Engineer: The target is cytochrome C from Helicobacter: MKYLWILGFVLGSMYLGAREITKKMQDMEYSINVMQKGFFYNDRAQIITGLKQFKQTYGEFKKYNIYDYLNSSQNMEENIVLNTLKRDEENIQALQDALQNNQILKAAEIHAGILHSCTVCHAITRGW

The starting nanobody, numbered sequentially along its chain, is: EVQLVESGGGLVQAGGSLRLSCVASGITISDDTMAWYRQPPGNERDWVATIVDDDIYYADSVKGRFTVSRDNAKNTLYLQMNSLEPEDTATYYCWDFDNQIWGQGTLVTVSS

A model of the two together, with the target as the first chain:
Amino acid sequence: MKYLWILGFVLGSMYLGAREITKKMQDMEYSINVMQKGFFYNDRAQIITGLKQFKQTYGEFKKYNIYDYLNSSQNMEENIVLNTLKRDEENIQALQDALQNNQILKAAEIHAGILHSCTVCHAITRGW
Amino acid sequence: EVQLVESGGGLVQAGGSLRLSCVASGITISDDTMAWYRQPPGNERDWVATIVDDDIYYADSVKGRFTVSRDNAKNTLYLQMNSLEPEDTATYYCWDFDNQIWGQGTLVTVSS
Repeated sequence: MKYLWILGFVLGSMYLGAREITKKMQDMEYSINVMQKGFFYNDRAQIITGLKQFKQTYGEFKKYNIYDYLNSSQNMEENIVLNTLKRDEENIQALQDALQNNQILKAAEIHAGILHSCTVCHAITRGW
Repeated sequence: EVQLVESGGGLVQAGGSLRLSCVASGITISDDTMAWYRQPPGNERDWVATIVDDDIYYADSVKGRFTVSRDNAKNTLYLQMNSLEPEDTATYYCWDFDNQIWGQGTLVTVSS
């Protein structure tokens, strides 16, 4: 009967871990949506606020190890995921710089590139 | 009662300076995204500047002439306006994004 207790504890821990990653994804989604609404309504303050929120939520997401969302059959895809994460960090900085210089069309292009990066990672990890 | 109250507007000659204040009551603005907007007579409201944390963003038309600052001890947002031009004539509004609250505005008139 001790193995039933151990199995129940392991399953509970795995569920809580998956729930934490899902929450971080939802926090990033919210931040991206705030920025997108700002672009649609020509609202600079909303774009800038959404970027602040995305920087925070992405920073929390980055604390997870890549192997927290890759299974063992996905090891060959590791370099693509790591390069995507590095590109997203560069894109966050480039987005802030574009907004500082009032380059709104460039900022919108970078925002769309961040959406593409989300999709690249999801295609690998979730089989889109 | 939650309010933003702008003050410091008035009539000024071109090339002059004004300092606008936005005093918050009923909320603390120190960690909020705050913005200045302006509405020229007969026109739509235009974005002027946004402050988030230590980062400040300015519209091209005011960059280099206007400066935003925040005094957390006084719960007050400032807009220092230098080298004023007739095109700066507008009602200036303070906006708190986090609380979704506008102030009532303060009129700035720049005469040529």

Analyst: All structures here, and all judgments of whether binding rises, falls or holds, are computed rather than measured.

Engineer: The first step is D53G in the binder's CDR2. Does it bind better or worse than the starting design?

Analyst: Worse, by prediction. D53 packs against target K52 and forms a salt bridge with it. Glycine has no side chain to do either, which probably explains why the variant cannot be placed confidently.

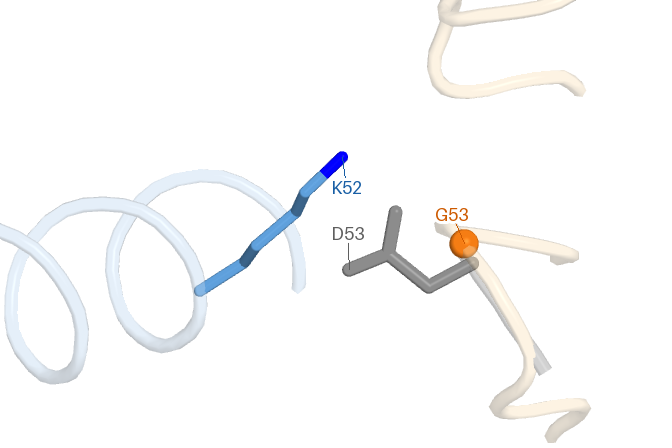
D53G beside target K52, with the old side chain gray, the new one orange and target residues blue. Throughout, dashed lines are the polar contacts of just the one model drawn; the text follows the consensus of the predictions, so the two can differ.

Engineer: Does T33V in CDR1 weaken the interaction?

Analyst: No, the modelled interaction is essentially unaffected. Threonine grazes target T49, and the similarly sized valine only brushes T49 and K52. Binder Y57 adds packing on target Q96, but the start remains the running best.

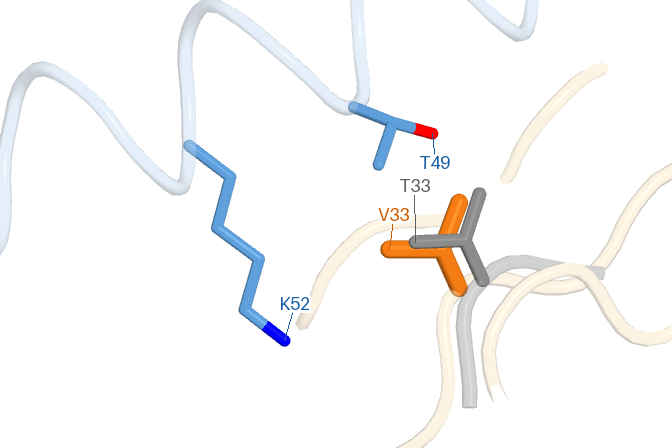
T33V with target T49 and K52.

Engineer: Should A35D/F97L, in CDR1 and CDR3, go into affinity maturation?

Analyst: No, it seems to undermine predicted binding. A35 lies just against target A45, and F97 packs on target Q46 and T49. The variant has no reliable pose. Burying a charge at 35 could be costly, but the two effects cannot be separated.

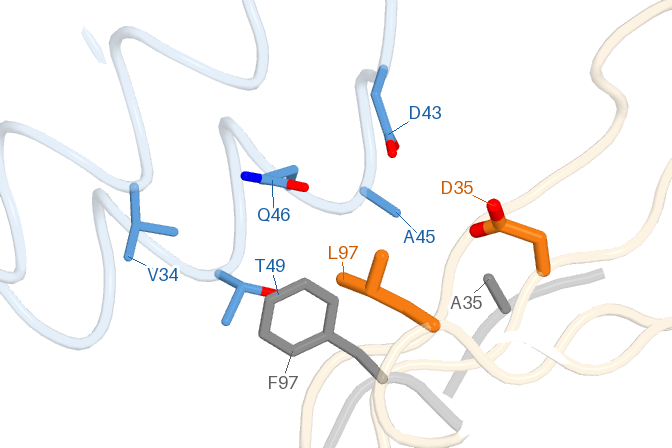
A35D/F97L with target D43, A45, Q46 and T49.

Engineer: With Y57Q in CDR2, would the binder hold on more firmly?

Analyst: No, far less firmly in the prediction, and no convincing pose emerges. Y57 rests on target I48, L99 and Q100. Flexible, polar glutamine is probably a poor substitute for a flat ring on that largely hydrophobic patch.

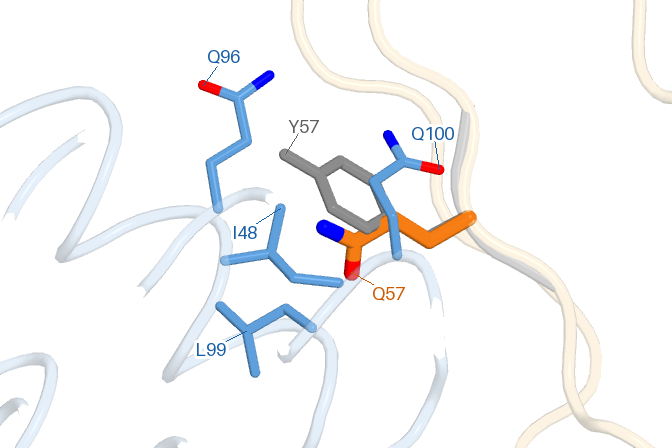
Y57Q laid onto the earlier design's pose, with target I48, Q96, L99 and Q100.

Engineer: Is T50Q in CDR2 better or worse than the running best?

Analyst: Neither, it is predicted to be about the same. Glutamine keeps threonine's packing on target A45 and I48 and adds a hydrogen bond to T49. Binder Y37 loses its hydrogen bond to target D43, and binder F97 its packing on T49, so the changes may cancel.

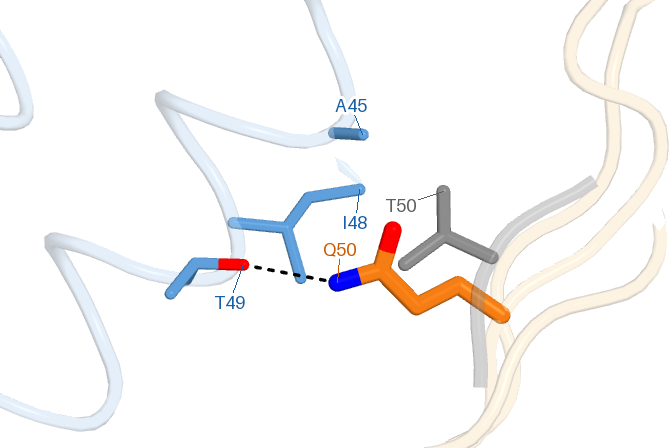
T50Q with target A45, I48 and T49.

Engineer: Does V52L/A59I, both in CDR2, loosen the complex?

Analyst: Yes, it weakens the computed interaction, leaving the pose uncertain. Binder V52 packs on target K52, while A59 skims target N102. Both mutations add bulk, so either might crowd the interface.

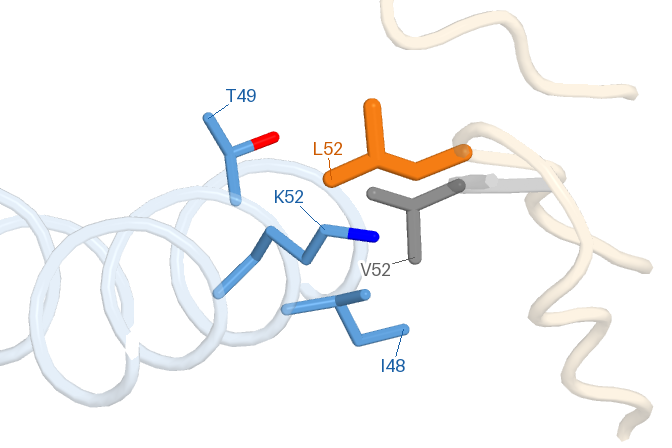
V52L with target I48, T49 and K52.

Engineer: Does F97D in CDR3 belong in the maturation round?

Analyst: Yes, it seems to boost predicted binding and becomes the running best. Packing on target Q46 and T49 gives way to a hydrogen bond with T49. Binder D98 gains a salt bridge to target K52 and Y57 packs on Q96, though Y37 loses its bond to D43. This spot appears to suit a small polar group.

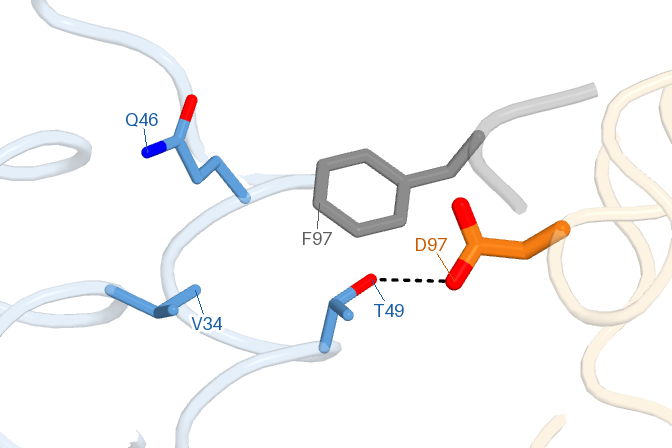
F97D with target Q46 and T49.

Engineer: Would adding Y57I give a firmer hold?

Analyst: No, a far weaker one is expected, with no dependable pose. The tyrosine now spans target I48, Q96, L99 and Q100. Isoleucine is hydrophobic but short and branched, which suggests that shape matters here as well as greasiness.

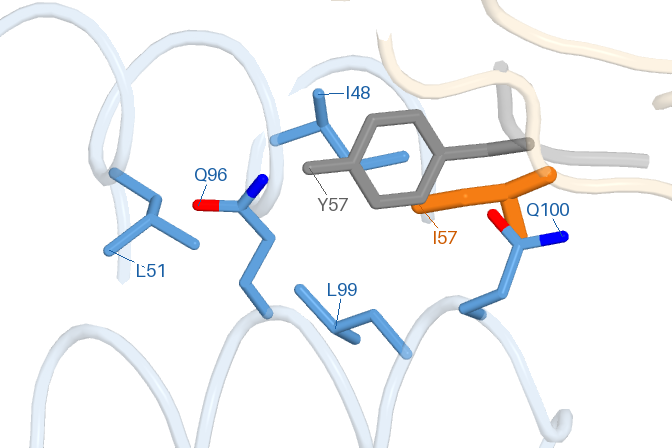
Y57I with target I48, L51, Q96, L99 and Q100.

Engineer: I'm considering V52I/Y57R. How does it compare with the running best?

Analyst: Predicted binding drops sharply, and the binder finds no clear position. The pair enlarges the side chain against target K52 and puts a charge where the ring covers target I48 and L99. The latter is suspect given the earlier steps, but is not isolated.

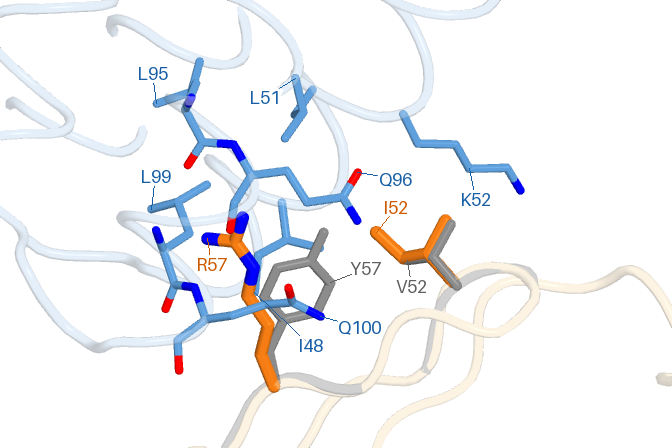
V52I/Y57R laid onto the earlier design's pose, with target I48, K52, Q96, L99 and Q100.

Engineer: Does D31L/Y57W, in CDR1 and CDR2, weaken the interaction?

Analyst: Yes, greatly, according to the prediction, which offers no trustworthy pose. Tryptophan is aromatic but may be too large for the patch around target I48 and L99. Leucine also removes a negative charge that just reaches target K52, so either could contribute.

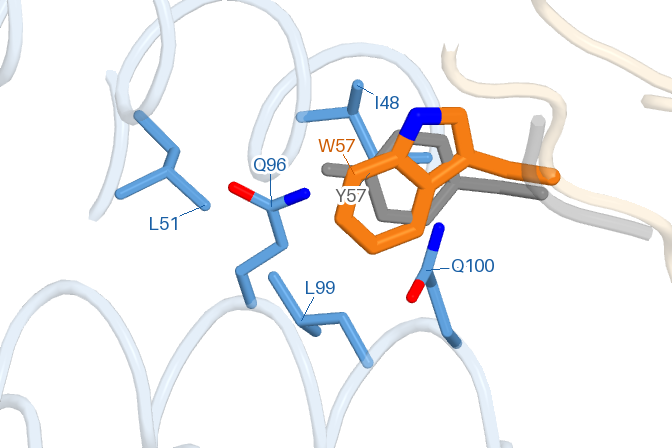
Y57W with target I48, L51, Q96, L99 and Q100.

Engineer: Should I56V in CDR2 go forward?

Analyst: It's optional, as predicted binding seems unaffected. Both side chains only graze target Q100, so losing a methyl group probably matters little. The running best stands.

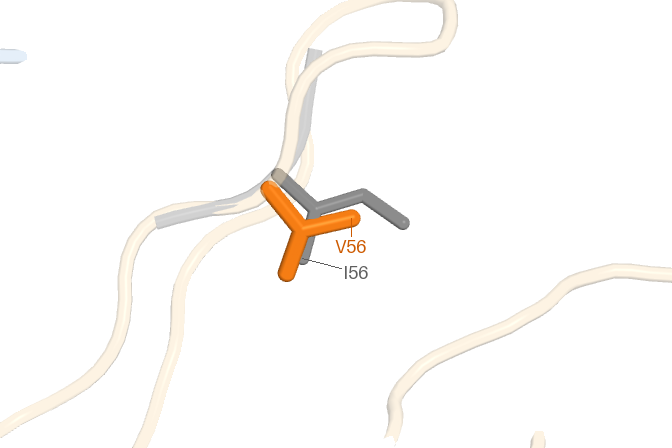
I56V, with no target residue close enough to be drawn.

Engineer: With T33V/V52A, would the binder grip more firmly?

Analyst: Yes, more firmly in the model, and this becomes the running best. Binder residue 33 trades a hydrogen bond to target K52 for packing on T49, while A52 only brushes target I48 and K52. That lysine loses its salt bridge to binder D98 but gains one to D53, plus a backbone hydrogen bond with D31. Binder W47 loses packing on target A45 and I48.

Alanine may give the lysine room to settle. T33V alone made little difference on the starting design, but V52A is never seen alone, so the credit stays with the pair.

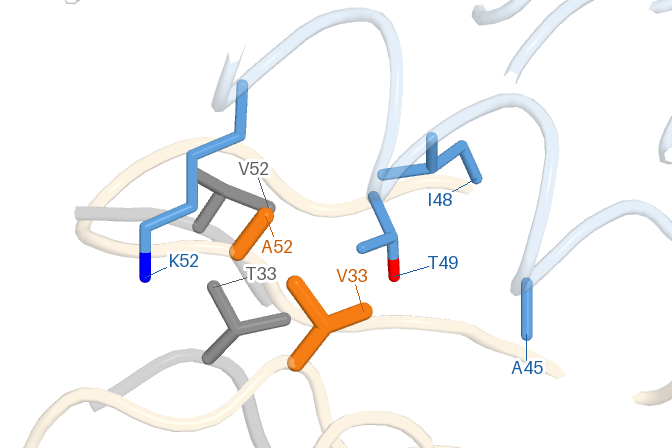
T33V/V52A with target A45, I48, T49 and K52.

Engineer: Is D55E/Y58R in CDR2 better or worse?

Analyst: Neither, the prediction is about level. The longer glutamate loses the salt bridge to target K55, keeps the hydrogen bond to Q96, and adds packing there and a bond to target Q100. Binder residue 58 still bonds to target N102 through the backbone.

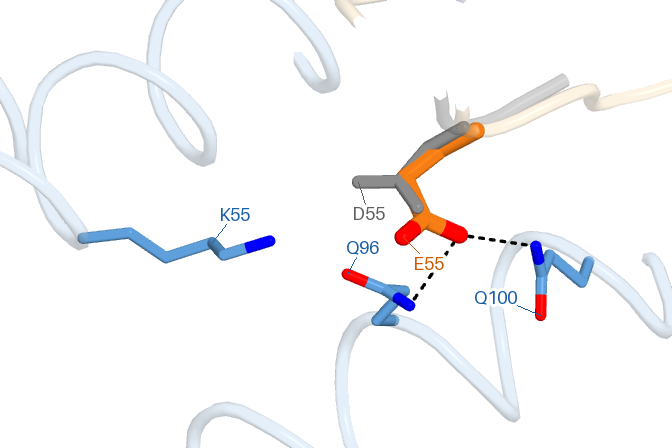
D55E with target K55, Q96 and Q100.

Engineer: Does D32S/Y57A, in CDR1 and CDR2, weaken the hold?

Analyst: Yes, the predicted loss is large, and the pose is unresolved. Binder D32 has only a glancing contact with target K52, whereas alanine removes the whole ring from target I48, Q96, L99 and Q100. That is the likelier cause, though the mutations come together.

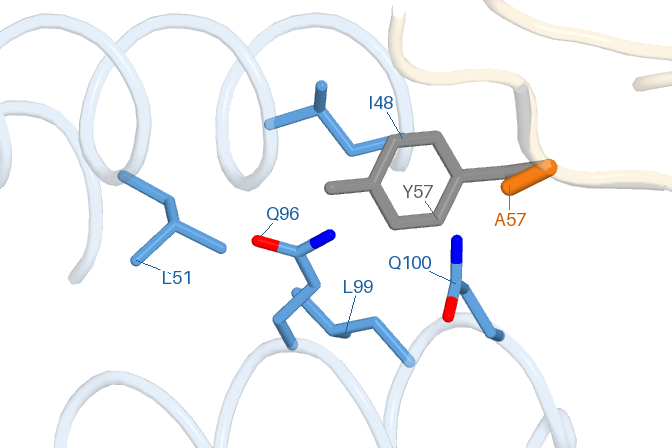
Y57A laid onto the earlier design's pose, with target I48, Q96, L99 and Q100.

Engineer: Is Y58Q worth including in maturation?

Analyst: It's optional, with computed binding about unchanged. The backbone hydrogen bond to target N102 survives, as it does with arginine, so this side chain seems to matter little. Binder I56 gains a backbone bond to target Q100, but the running best stays.

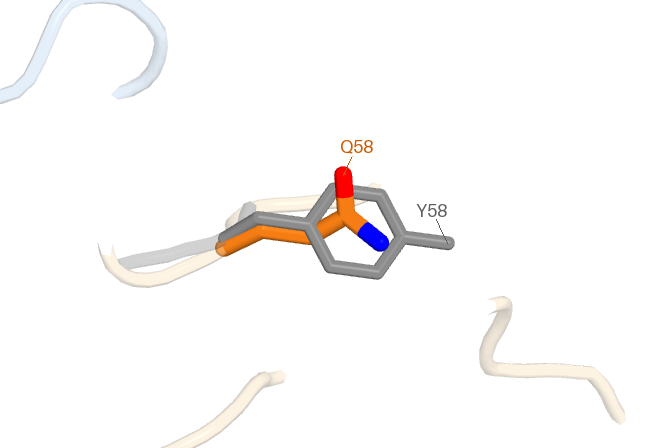
Y58Q, with no target residue near enough to be shown.

Engineer: Would D31N/Y57F hold the target more firmly?

Analyst: No, about as firmly as before, by prediction. N31 keeps the backbone bond to target K52, and binder I56 again gains one to target Q100. Phenylalanine preserves the packing on target I48, Q96, L99 and Q100, suggesting that the six-membered ring matters and the hydroxyl is dispensable. The pair is not carried forward.

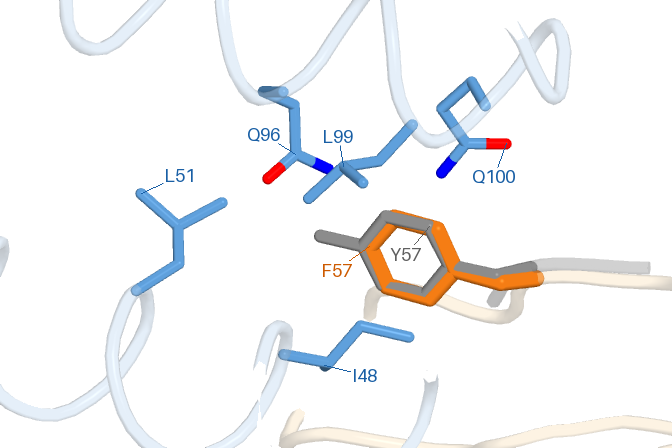
Y57F with target I48, L51, Q96, L99 and Q100.

Engineer: What about M34I/Q100K, in the binder's CDR1 and CDR3: better or worse?

Analyst: Better. Predicted binding improves, making this the running best. Neither original residue touches the target steadily, nor does I34, and binder K100 merely grazes target Q46. The contacts do not explain the gain.

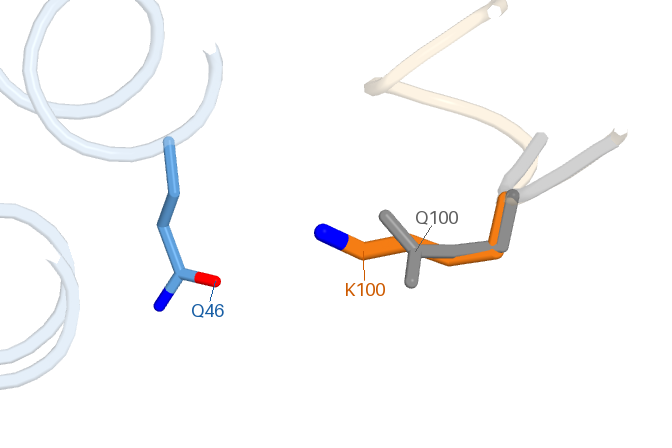
Binder Q100K with target Q46.

Engineer: Does D32N/V33L in CDR1 weaken the interaction?

Analyst: Yes, the modelled interaction weakens. Residue 32 still skims target K52, now without a charge. Leucine extends valine's packing on target T49 to I48 and K52, and binder W47 and A52 also gain packing. However, binder D53 stops packing on K52, and D97 leaves target A45 and the like-charged D43. The extra bulk may shift the fit, or the lost charge may matter.

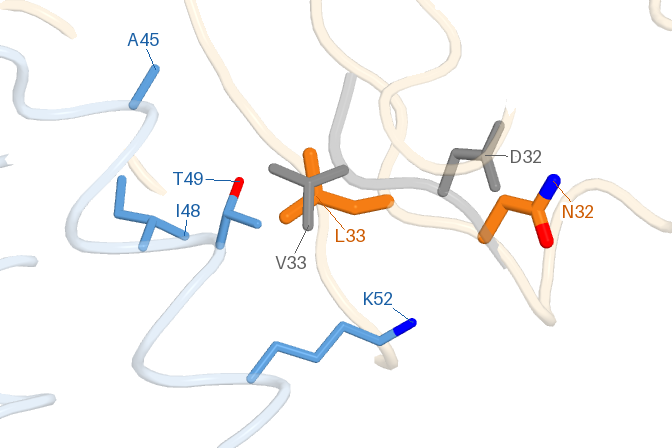
D32N/V33L with target A45, I48, T49 and K52.

Engineer: Should T50F/D97M, in CDR2 and CDR3, go into maturation?

Analyst: No, it seems to undermine predicted binding severely. F50 spreads from target I48 onto R44 and A45, and binder W47, A52 and D55 gain packing. M97 packs on target A45 and Q46 and removes the like-charge contact with D43, but loses the hydrogen bond to T49. That loss or crowding at 50 may outweigh the added contact.

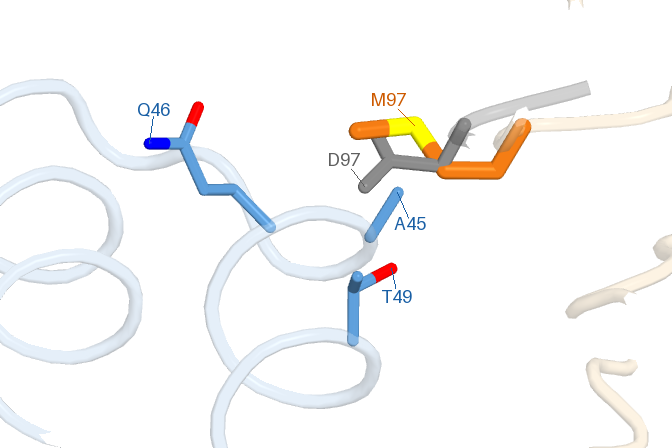
D97M with target A45, Q46 and T49.

Engineer: Which design is best overall?

Analyst: The one carrying T33V/M34I/V52A/F97D/Q100K. It is predicted to bind far better than the start, with moderate confidence in its interface: EVQLVESGGGLVQAGGSLRLSCVASGITISDDVIAWYRQPPGNERDWVATIADDDIYYADSVKGRFTVSRDNAKNTLYLQMNSLEPEDTATYYCWDDDNKIWGQGTLVTVSS

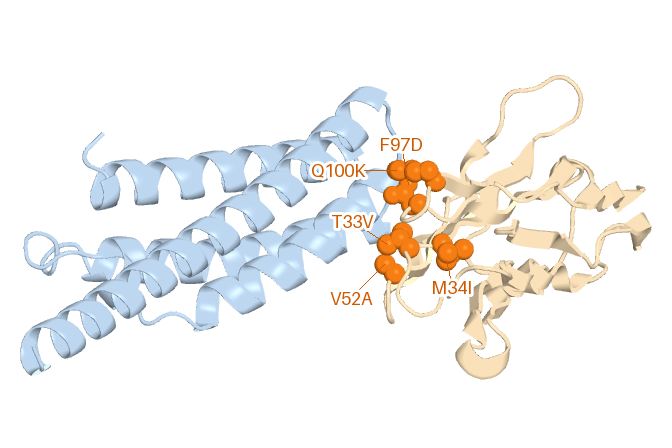
The final complex, with the target pale blue, the binder pale orange and side chains that differ from the start as orange spheres.

Engineer: What does this target want from a binder?

Analyst: The predictions favor a tyrosine or phenylalanine ring at binder 57, covering target I48, Q96, L99 and Q100. They favor an acidic residue at 53 against target K52, with valine at 33 and alanine at 52 as compact neighbors. At 97 they favor aspartate bonding to target T49, despite nearby D43.

Binder W47 and T50 pack on target R44 and I48, and either acid suits 55, beside target Q96. Framework D60 and K63 bond to target N102 and Q100, though neither is varied. Positions 56 and 58 tolerate the substitutions tried, and the I34/K100 pair is favored for unclear reasons.

Avoid stripping the side chain from 53 or replacing the six-membered ring at 57. Be wary of bulky hydrophobic residues at 33, 50 and 52: each appears only in paired mutations, but all those pairs are predicted to bind worse, even where packing increases.